Recognition of a TerB family protein by a three-helix minibinder

The binder covers a mostly helical surface of a TerB family tellurite resistance protein from Bacteroidales. Its first helix lies over an aromatic patch, its second runs from a tryptophan toward a pair of glutamates, and its third occupies a largely nonpolar groove.

Target sequence: MNGKLSYSNEDDKCYGATGMAIGLMVFNGEDMLDSMNLDANPGAIMDMRDMFYFNGNPGLSAKSAWQRIKANYGLTVAMLISNVMCRSMVLDRSSVSAEMRQRIYEVVAEEGRESCGLDDDEISRIFNQEYTVLFRVFNHTGVHGIVHDFADTFKRRRIMSRLEILEALRALSTL

Starting binder, 64 residues: MTKEQEEKIKKIIEKLKKLIDDPSSGFDEETLKDLKRIYNYYVSRLKKGVSNMLDYLQKKLFGD

Predicted starting complex, target first:
């Protein structure tokens, strides 16, 4: 059912991370991105700025800090959906199965409830809205070209700075 | 999670607990509710041993 979500090889990791970068940009989170390193451990390939990791500092206001934690949940969900869509739809030229979609949802929903105090209606709305947007993105043939070009560059360079990543993905804004 | 990140999270939790538990703080119900949500979030980070949701969820979904 869900055995395909684990990474199989370097291309799987590369396209997963490429997907996450695109998902981050689609939802206007690019300011959170620091760098990418294909030679890092799989969970560390994409490195985020400190503000992404410590987004709930109550120094401003409780409402503002809470809204940032909730926004970060939304960005995280988008990045995980994008990882799977890029690997399935662009690398493998297949679809995201209903089983894979459900597995993503179950895992992010548990975290949303446990850590963020979100109810099922809020979680479902975030997930389904982002899934719909990202499906259109990764189904777009122009995006496939951008993904393949980015992946080739990333495999060649191994480490890409924030500026290199944004430059390599600039064509995304023309779609 | 690094030792530095862990200490930062513990410090945030301590500050939040003082604010939540102090009856003289004067927070309205909505502010107190938001403080408790933030508190619960950071306690969850410590319990799970990961500084952020992305690292935790990547491990669960894409695994070792």
């Amino acid at each position: 059912m869900n055995g395909k979500l684990s990474y199989s090889n370097e291309d799987d990791k590369c396209y997963g991370a490429t997907g996450m970068a695109i998902g981050l940009m689609v939802f206007n989170g690019e300011d959170m991105l620091d760098s990418m390193n294909l030679d890092a451990n799989p969970g560390a390939i994409m490195d985020m700025r400190d503000m992404f990791y410590f987004n709930g500092n109550p120094g401003l206001s409780a409402k503002s800090a809470w809204q940032r934690i909730k926004a970060n949940y939304g960005l995280t969900v988008a990045m995980l959906i994008s990882n799977v869509m890029c690997r399935s739809m662009v690398l493998d030229r297949s679809s995201v199965s209903a089983e894979m979609r459900q597995r993503i949802y179950e895992v992010v929903a548990e975290e949303g409830r446990e850590s963020c105090g979100l109810d099922d209606d809020e979680i479902s709305r975030i997930f389904n809205q982002e899934y719909t947007v990202l499906f259109r993105v990764f189904n777009h043939t122009g995006v496939h070209g951008i993904v393949h070009d980015f992946a080739d560059t990333f495999k060649r360079r191994r480490i890409m700075s924030r500026l290199e990543i944004l430059e390599a993905l600039r064509a995304l804004s023309t779609l | 999670m690094t030792k530095e990140q862990e200490e930062k999270i513990k410090k945030i939790i301590e500050k939040l607990k003082k604010l939540i538990d102090d009856p003289s703080s004067g927070f309205d119900e909505e502010t107190l509710k938001d403080l408790k949500r933030i508190y619960n979030y950071y306690v969850s980070r410590l319990k799970k041993g990961v500084s952020n949701m992305l690292d935790y969820l990547q491990k669960k979904l894409f695994g070792d």

Nothing here has been assayed; all structures and effects on binding come from computation. Each design is compared with its parent, the best design so far, and its substitutions are discarded unless it becomes the new parent. Substitutions always refer to the binder.

1. The predicted binding outcome for I38T with L57H, relative to the starting parent, is a large loss. In helix 2, I38 touches target A62, A65, W66 and I69, whereas threonine reaches only I69. In helix 3, H57 gains a hydrogen bond to target E111 but gives up V108. Lost nonpolar contact may contribute at either site.

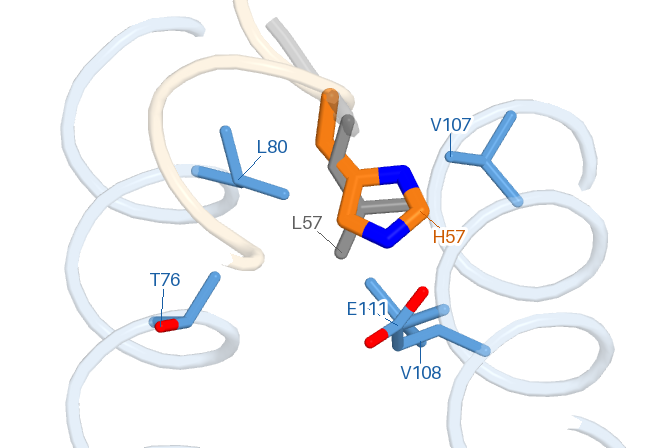
L57H beside target L80, V107, V108 and E111, with the old side chain gray, the new one orange and target residues blue. Each close-up shows one of several predicted models, with close polar atoms joined by dashes; the text goes by what most predictions agree on, which may be fewer bonds.

2. If I38Y, N40S and L54N are introduced, the target is expected to find the binder a looser partner. Y38 reaches target P58 but leaves A62 and W66. S40 lacks the asparagine's hydrogen bond to the target E114 backbone, and N54 loses target F52. Any of these could be responsible.

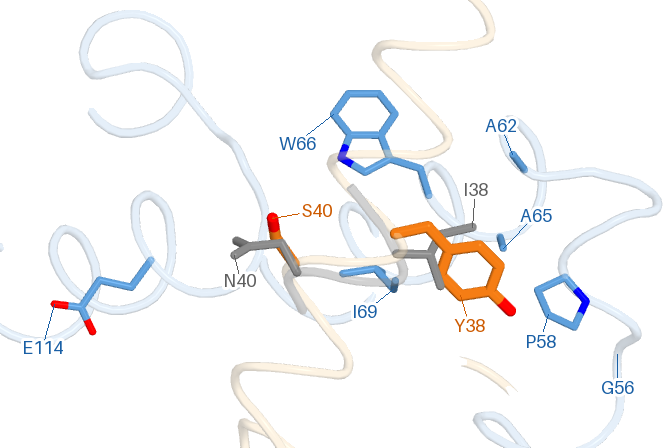
I38Y and N40S near target P58, A62, W66, I69 and E114.

3. Calculations indicate that K8R with R37S favors complex formation. In helix 1, arginine keeps the lysine's contact with target F54 and adds a salt bridge to target D50, a plausible source of the gain. S37 still touches target W66. Both substitutions enter the new parent.

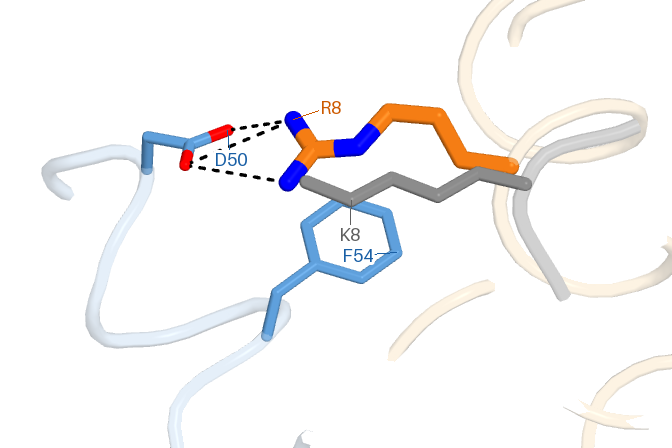
K8R beside target D50 and F54.

4. For M53I with Q58A, both in helix 3, the computed outcome is a loss. M53 lies among target N72, Y73, E111 and C116; the branched isoleucine gains T76 but misses N72 and C116. Alanine forfeits the glutamine's contact with target M20 and its hydrogen bond to the G43 backbone. Binder R45 also loses its bonds to target E111 and S115.

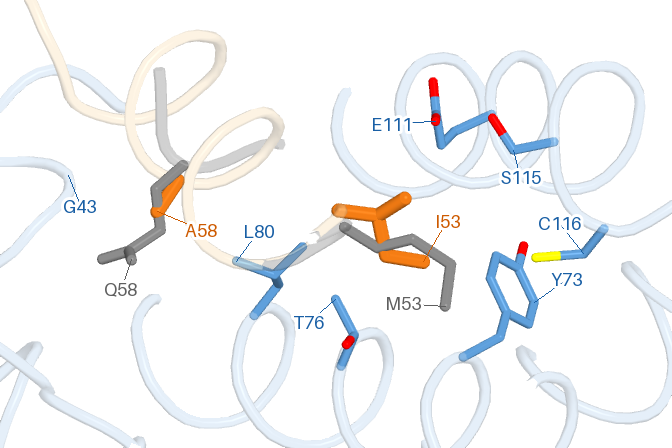
M53I and Q58A near target G43, Y73, T76, E111 and C116.

5. With Q5L, S44L and L54I, the binder is predicted to be a looser partner. L5 and I54 keep their predecessors' neighbors, but L44 cannot make the serine's hydrogen bond to target S115. Binder K48 and Q58 also lose hydrogen bonds, so the cost may be spread over several polar contacts.

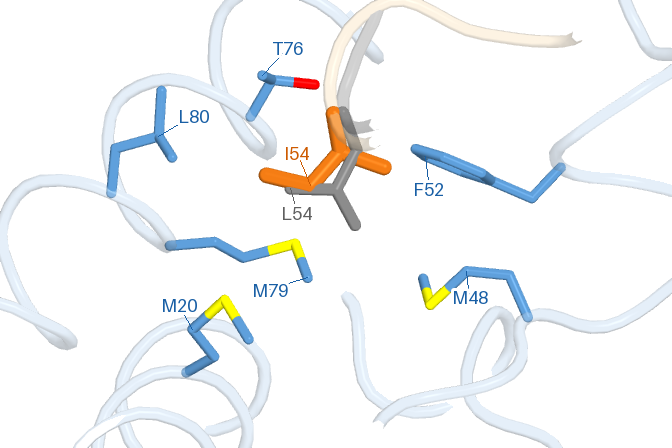
L54I among target F52, T76, M79 and L80.

6. Modelling indicates that Y41V, S44N and M53Y together strongly disfavor the complex. V41 adds target W66, and the tyrosine at binder position 53 touches more of its pocket than methionine does. However, binder residues 44, 45 and 48 all lose hydrogen bonds to target S115, and R45 loses its salt bridge to E111. The bulky ring may disturb this polar network.

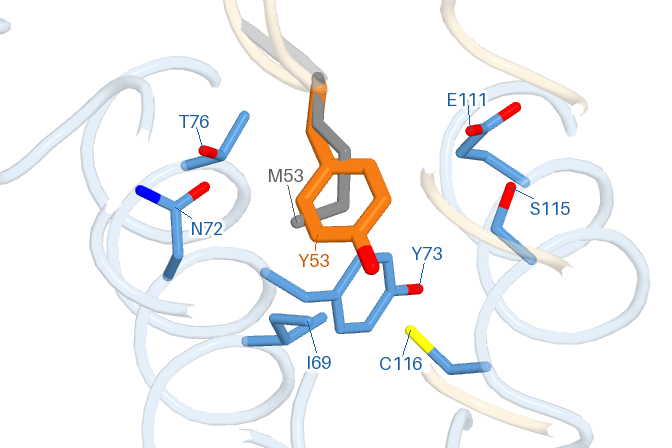
M53Y among target I69, N72, Y73, E111, S115 and C116.

7. The predicted outcome for Y42D with M53V is a large loss. In the parent, Y42 rests against target G56 and M53 occupies its pocket. Both replacements are shorter, but the binder cannot be placed reliably, so no new contacts are available to explain the result.

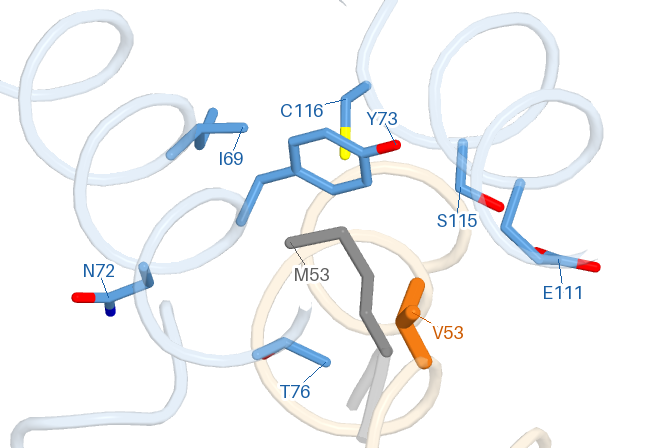
M53V with target N72, Y73, E111 and C116.

8. Given R8Q, L57V and L61Q, the target is expected to find the binder a much looser partner. Q8 drops the salt bridge to target D50, and V57 falls short of V108. Q61 hydrogen bonds to target R103 and S6 but abandons L80 and I104. These polar gains probably cannot repay the lost charge pair and nonpolar contacts.

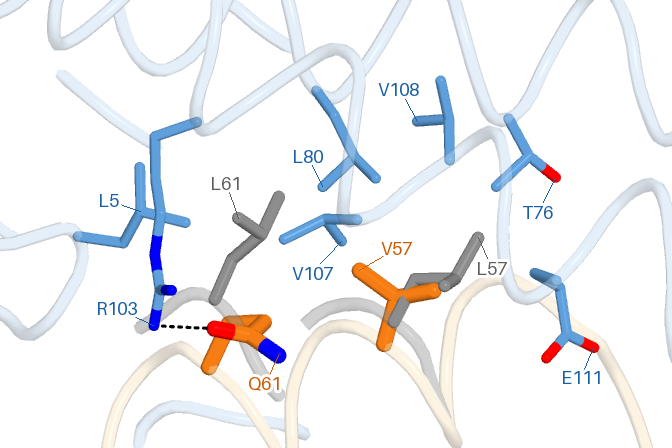
L61Q and L57V near target L5, L80, R103, V107 and V108.

9. Calculations indicate that L16V, S51V and L57Q are together roughly neutral toward complex formation. V16 retains target P58, and V51, in the loop before helix 3, settles against target Y53 and F54. Q57 loses target V108 but hydrogen bonds to T76. Position 57 can evidently be polar, at least in this company.

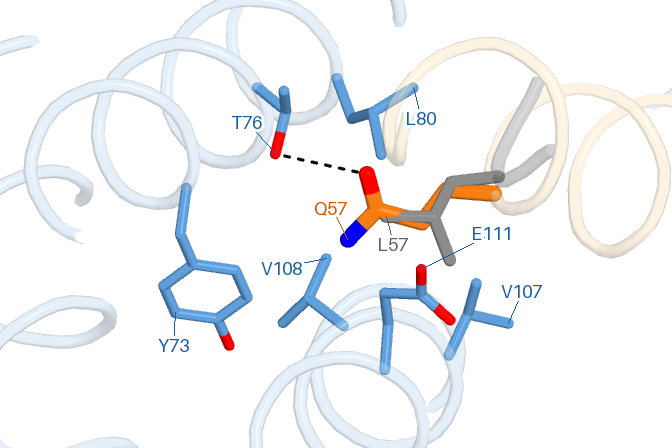
L57Q near target T76, L80, V107, V108 and E111.

10. For D55N with L57H, the computed outcome is a large loss. Residue 55 only grazes the target in either form. H57 again leaves target V108 and bonds to E111, while binder R45 loses E111 and S115. Since glutamine also gives up V108 without a net penalty, the rigid ring seems a likelier problem than that missing contact.

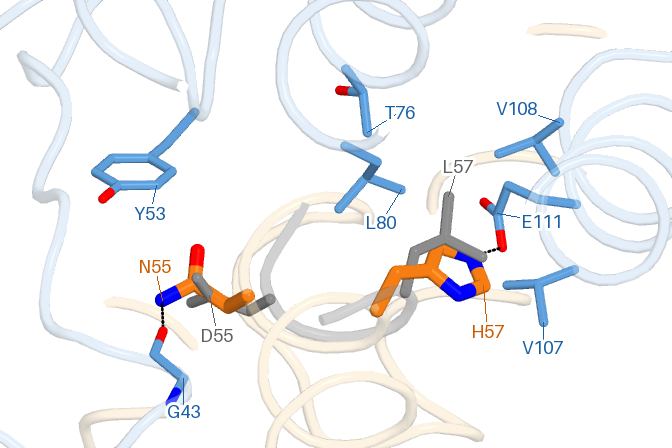
L57H and D55N near target G43, Y53, V108 and E111.

11. If E4K, S37N and K60V are introduced, the binder is predicted to be a looser partner. Residue 4 has no lasting target contact before or after, and N37 keeps target W66. V60, in helix 3, loses the lysine's salt bridge to target E110 and its contact with V107. Binder L57 also slips from V107 and V108. No single cause is isolated.

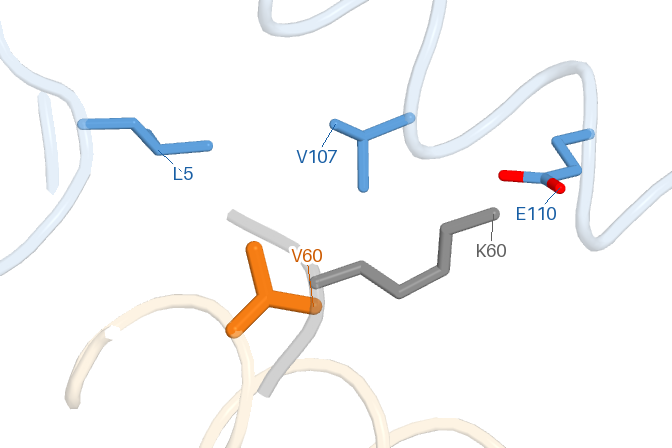
K60V near target L5, V107 and E110.

12. Modelling indicates that Y41L with M53E strongly disfavors the complex. L41 keeps target I69 and S115. Binder E53, however, loses most of the methionine's contacts and brings a negative charge close to target E111, which no longer pairs with binder R45. Repulsion in a poorly filled pocket is a reasonable explanation.

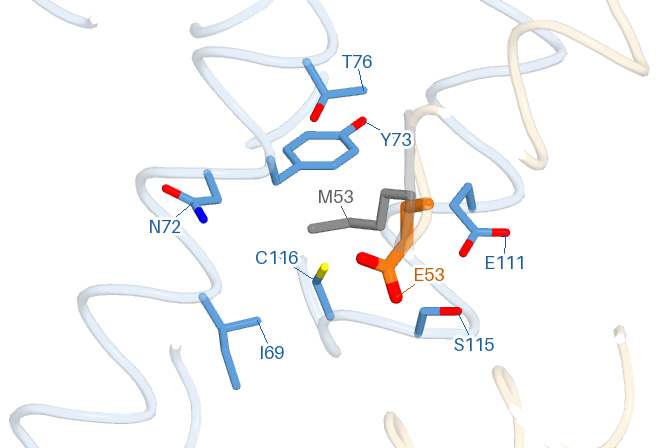
M53E near target N72, Y73, E111 and C116.

13. The predicted outcome for D34M with Y42L, both in helix 2, is a loss. M34 touches target A62, K63 and W66, as aspartate does. L42 leaves target G56 and finds no steady replacement. The tyrosine, whose flat ring can lie against exposed backbone, may be what is missed.

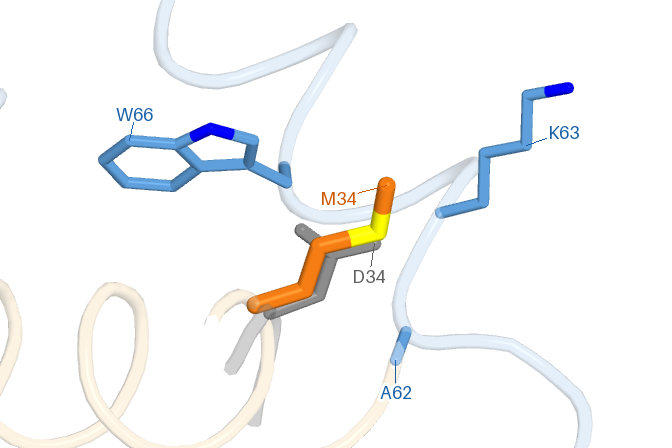
D34M beside target A62, K63 and W66.

14. With I12K, L61F and F62L, the target is expected to find the binder a looser partner. K12 keeps target F54 and adds a hydrogen bond to the G56 backbone. F61 trades target L80, R103 and I104 for L5 and S6, while L62 loses V84. Despite new backbone hydrogen bonds, the swapped side chains seem to fit the groove less well.

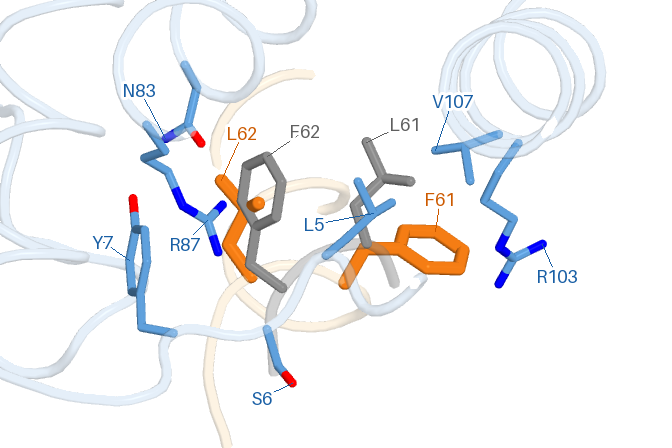
F62L and L61F near target L5, S6, Y7, N83, R103 and V107.

15. Calculations indicate that L54A with K60V is about neutral toward complex formation. A54 keeps target M79 and gains M48 but loses F52, T76 and L80; V60 keeps V107 without the E110 salt bridge. The binder shifts, bringing helix 1 against target F52, which may compensate.

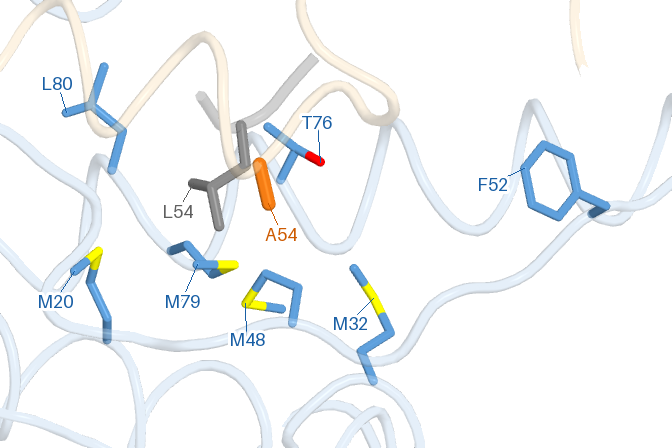
L54A near target M48, F52, T76, M79 and L80.

16. For L35F, S51A and N52S, the computed outcome is a gain. In helix 2, F35 adds target P58 to the leucine's contact with A62. In the loop, A51 rests on target Y53, which serine only grazes, and S52 retains target F52 and Y53. Binder K15 and Y42 gain hydrogen bonds to the target's G56–P58 loop. Closer fit at either site may explain the gain, and all three substitutions enter the new parent.

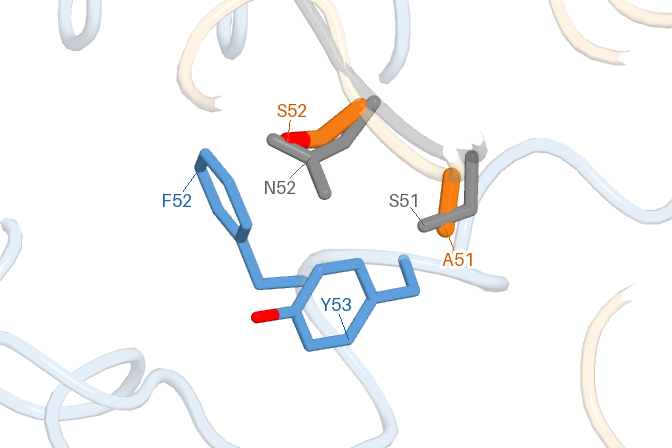
N52S and S51A beside target F52 and Y53.

17. If S37L and K60V are introduced, the binder is predicted to be an essentially unchanged partner. L37 touches target W66, as serine does. V60 again gives up target E110, along with V107, suggesting that this salt bridge is dispensable.

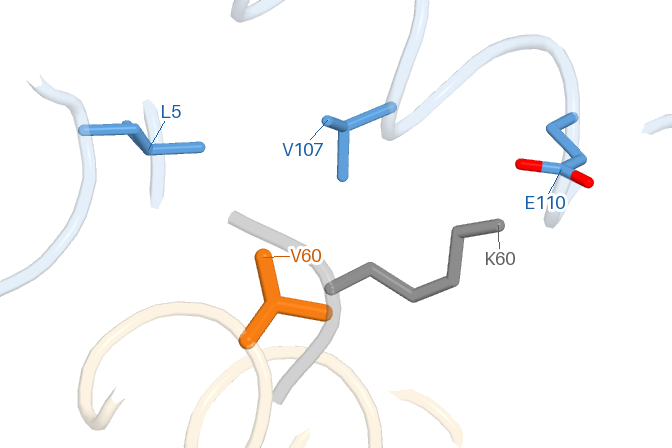
K60V near target L5, V107 and E110.

Design 16 is the best overall, carrying K8R, L35F, R37S, S51A and N52S. It is predicted to bind far better than the starting binder, with a confidently modelled interface.

Final binder: MTKEQEERIKKIIEKLKKLIDDPSSGFDEETLKDFKSIYNYYVSRLKKGVASMLDYLQKKLFGD

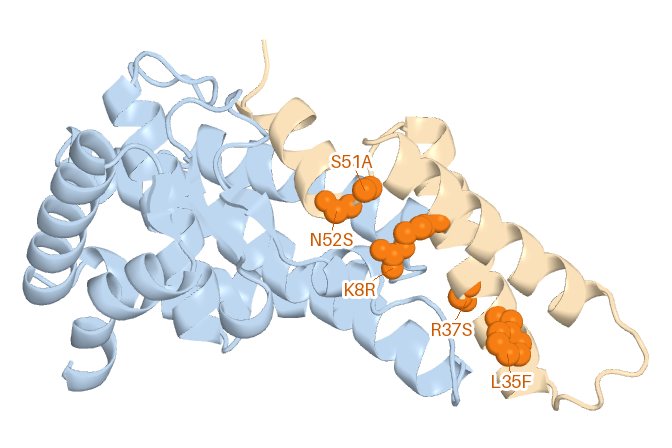
The final complex, with the target pale blue, the binder pale orange and side chains that differ from the start as orange spheres.

The predictions favor a binder with nonpolar anchors bordered by well-placed polar groups, although no substitution is tested alone. In helix 3, they favor flexible M53 beside target Y73 and C116, leucines at 54, 57 and 61 along the groove around target L80, and F62 at its end. In helix 2, they favor I38 against target W66 and I69, aromatic residues at 35 and 42 by the G56–P58 loop, and R45 paired with target E111. They also favor R8 reaching target D50 and F54, and small residues at binder positions 51 and 52. Positions 37 and 60 appear more permissive. The predictions argue against branched, aromatic or acidic replacements for M53, histidine at 57, and exchanging the side chains at 61 and 62.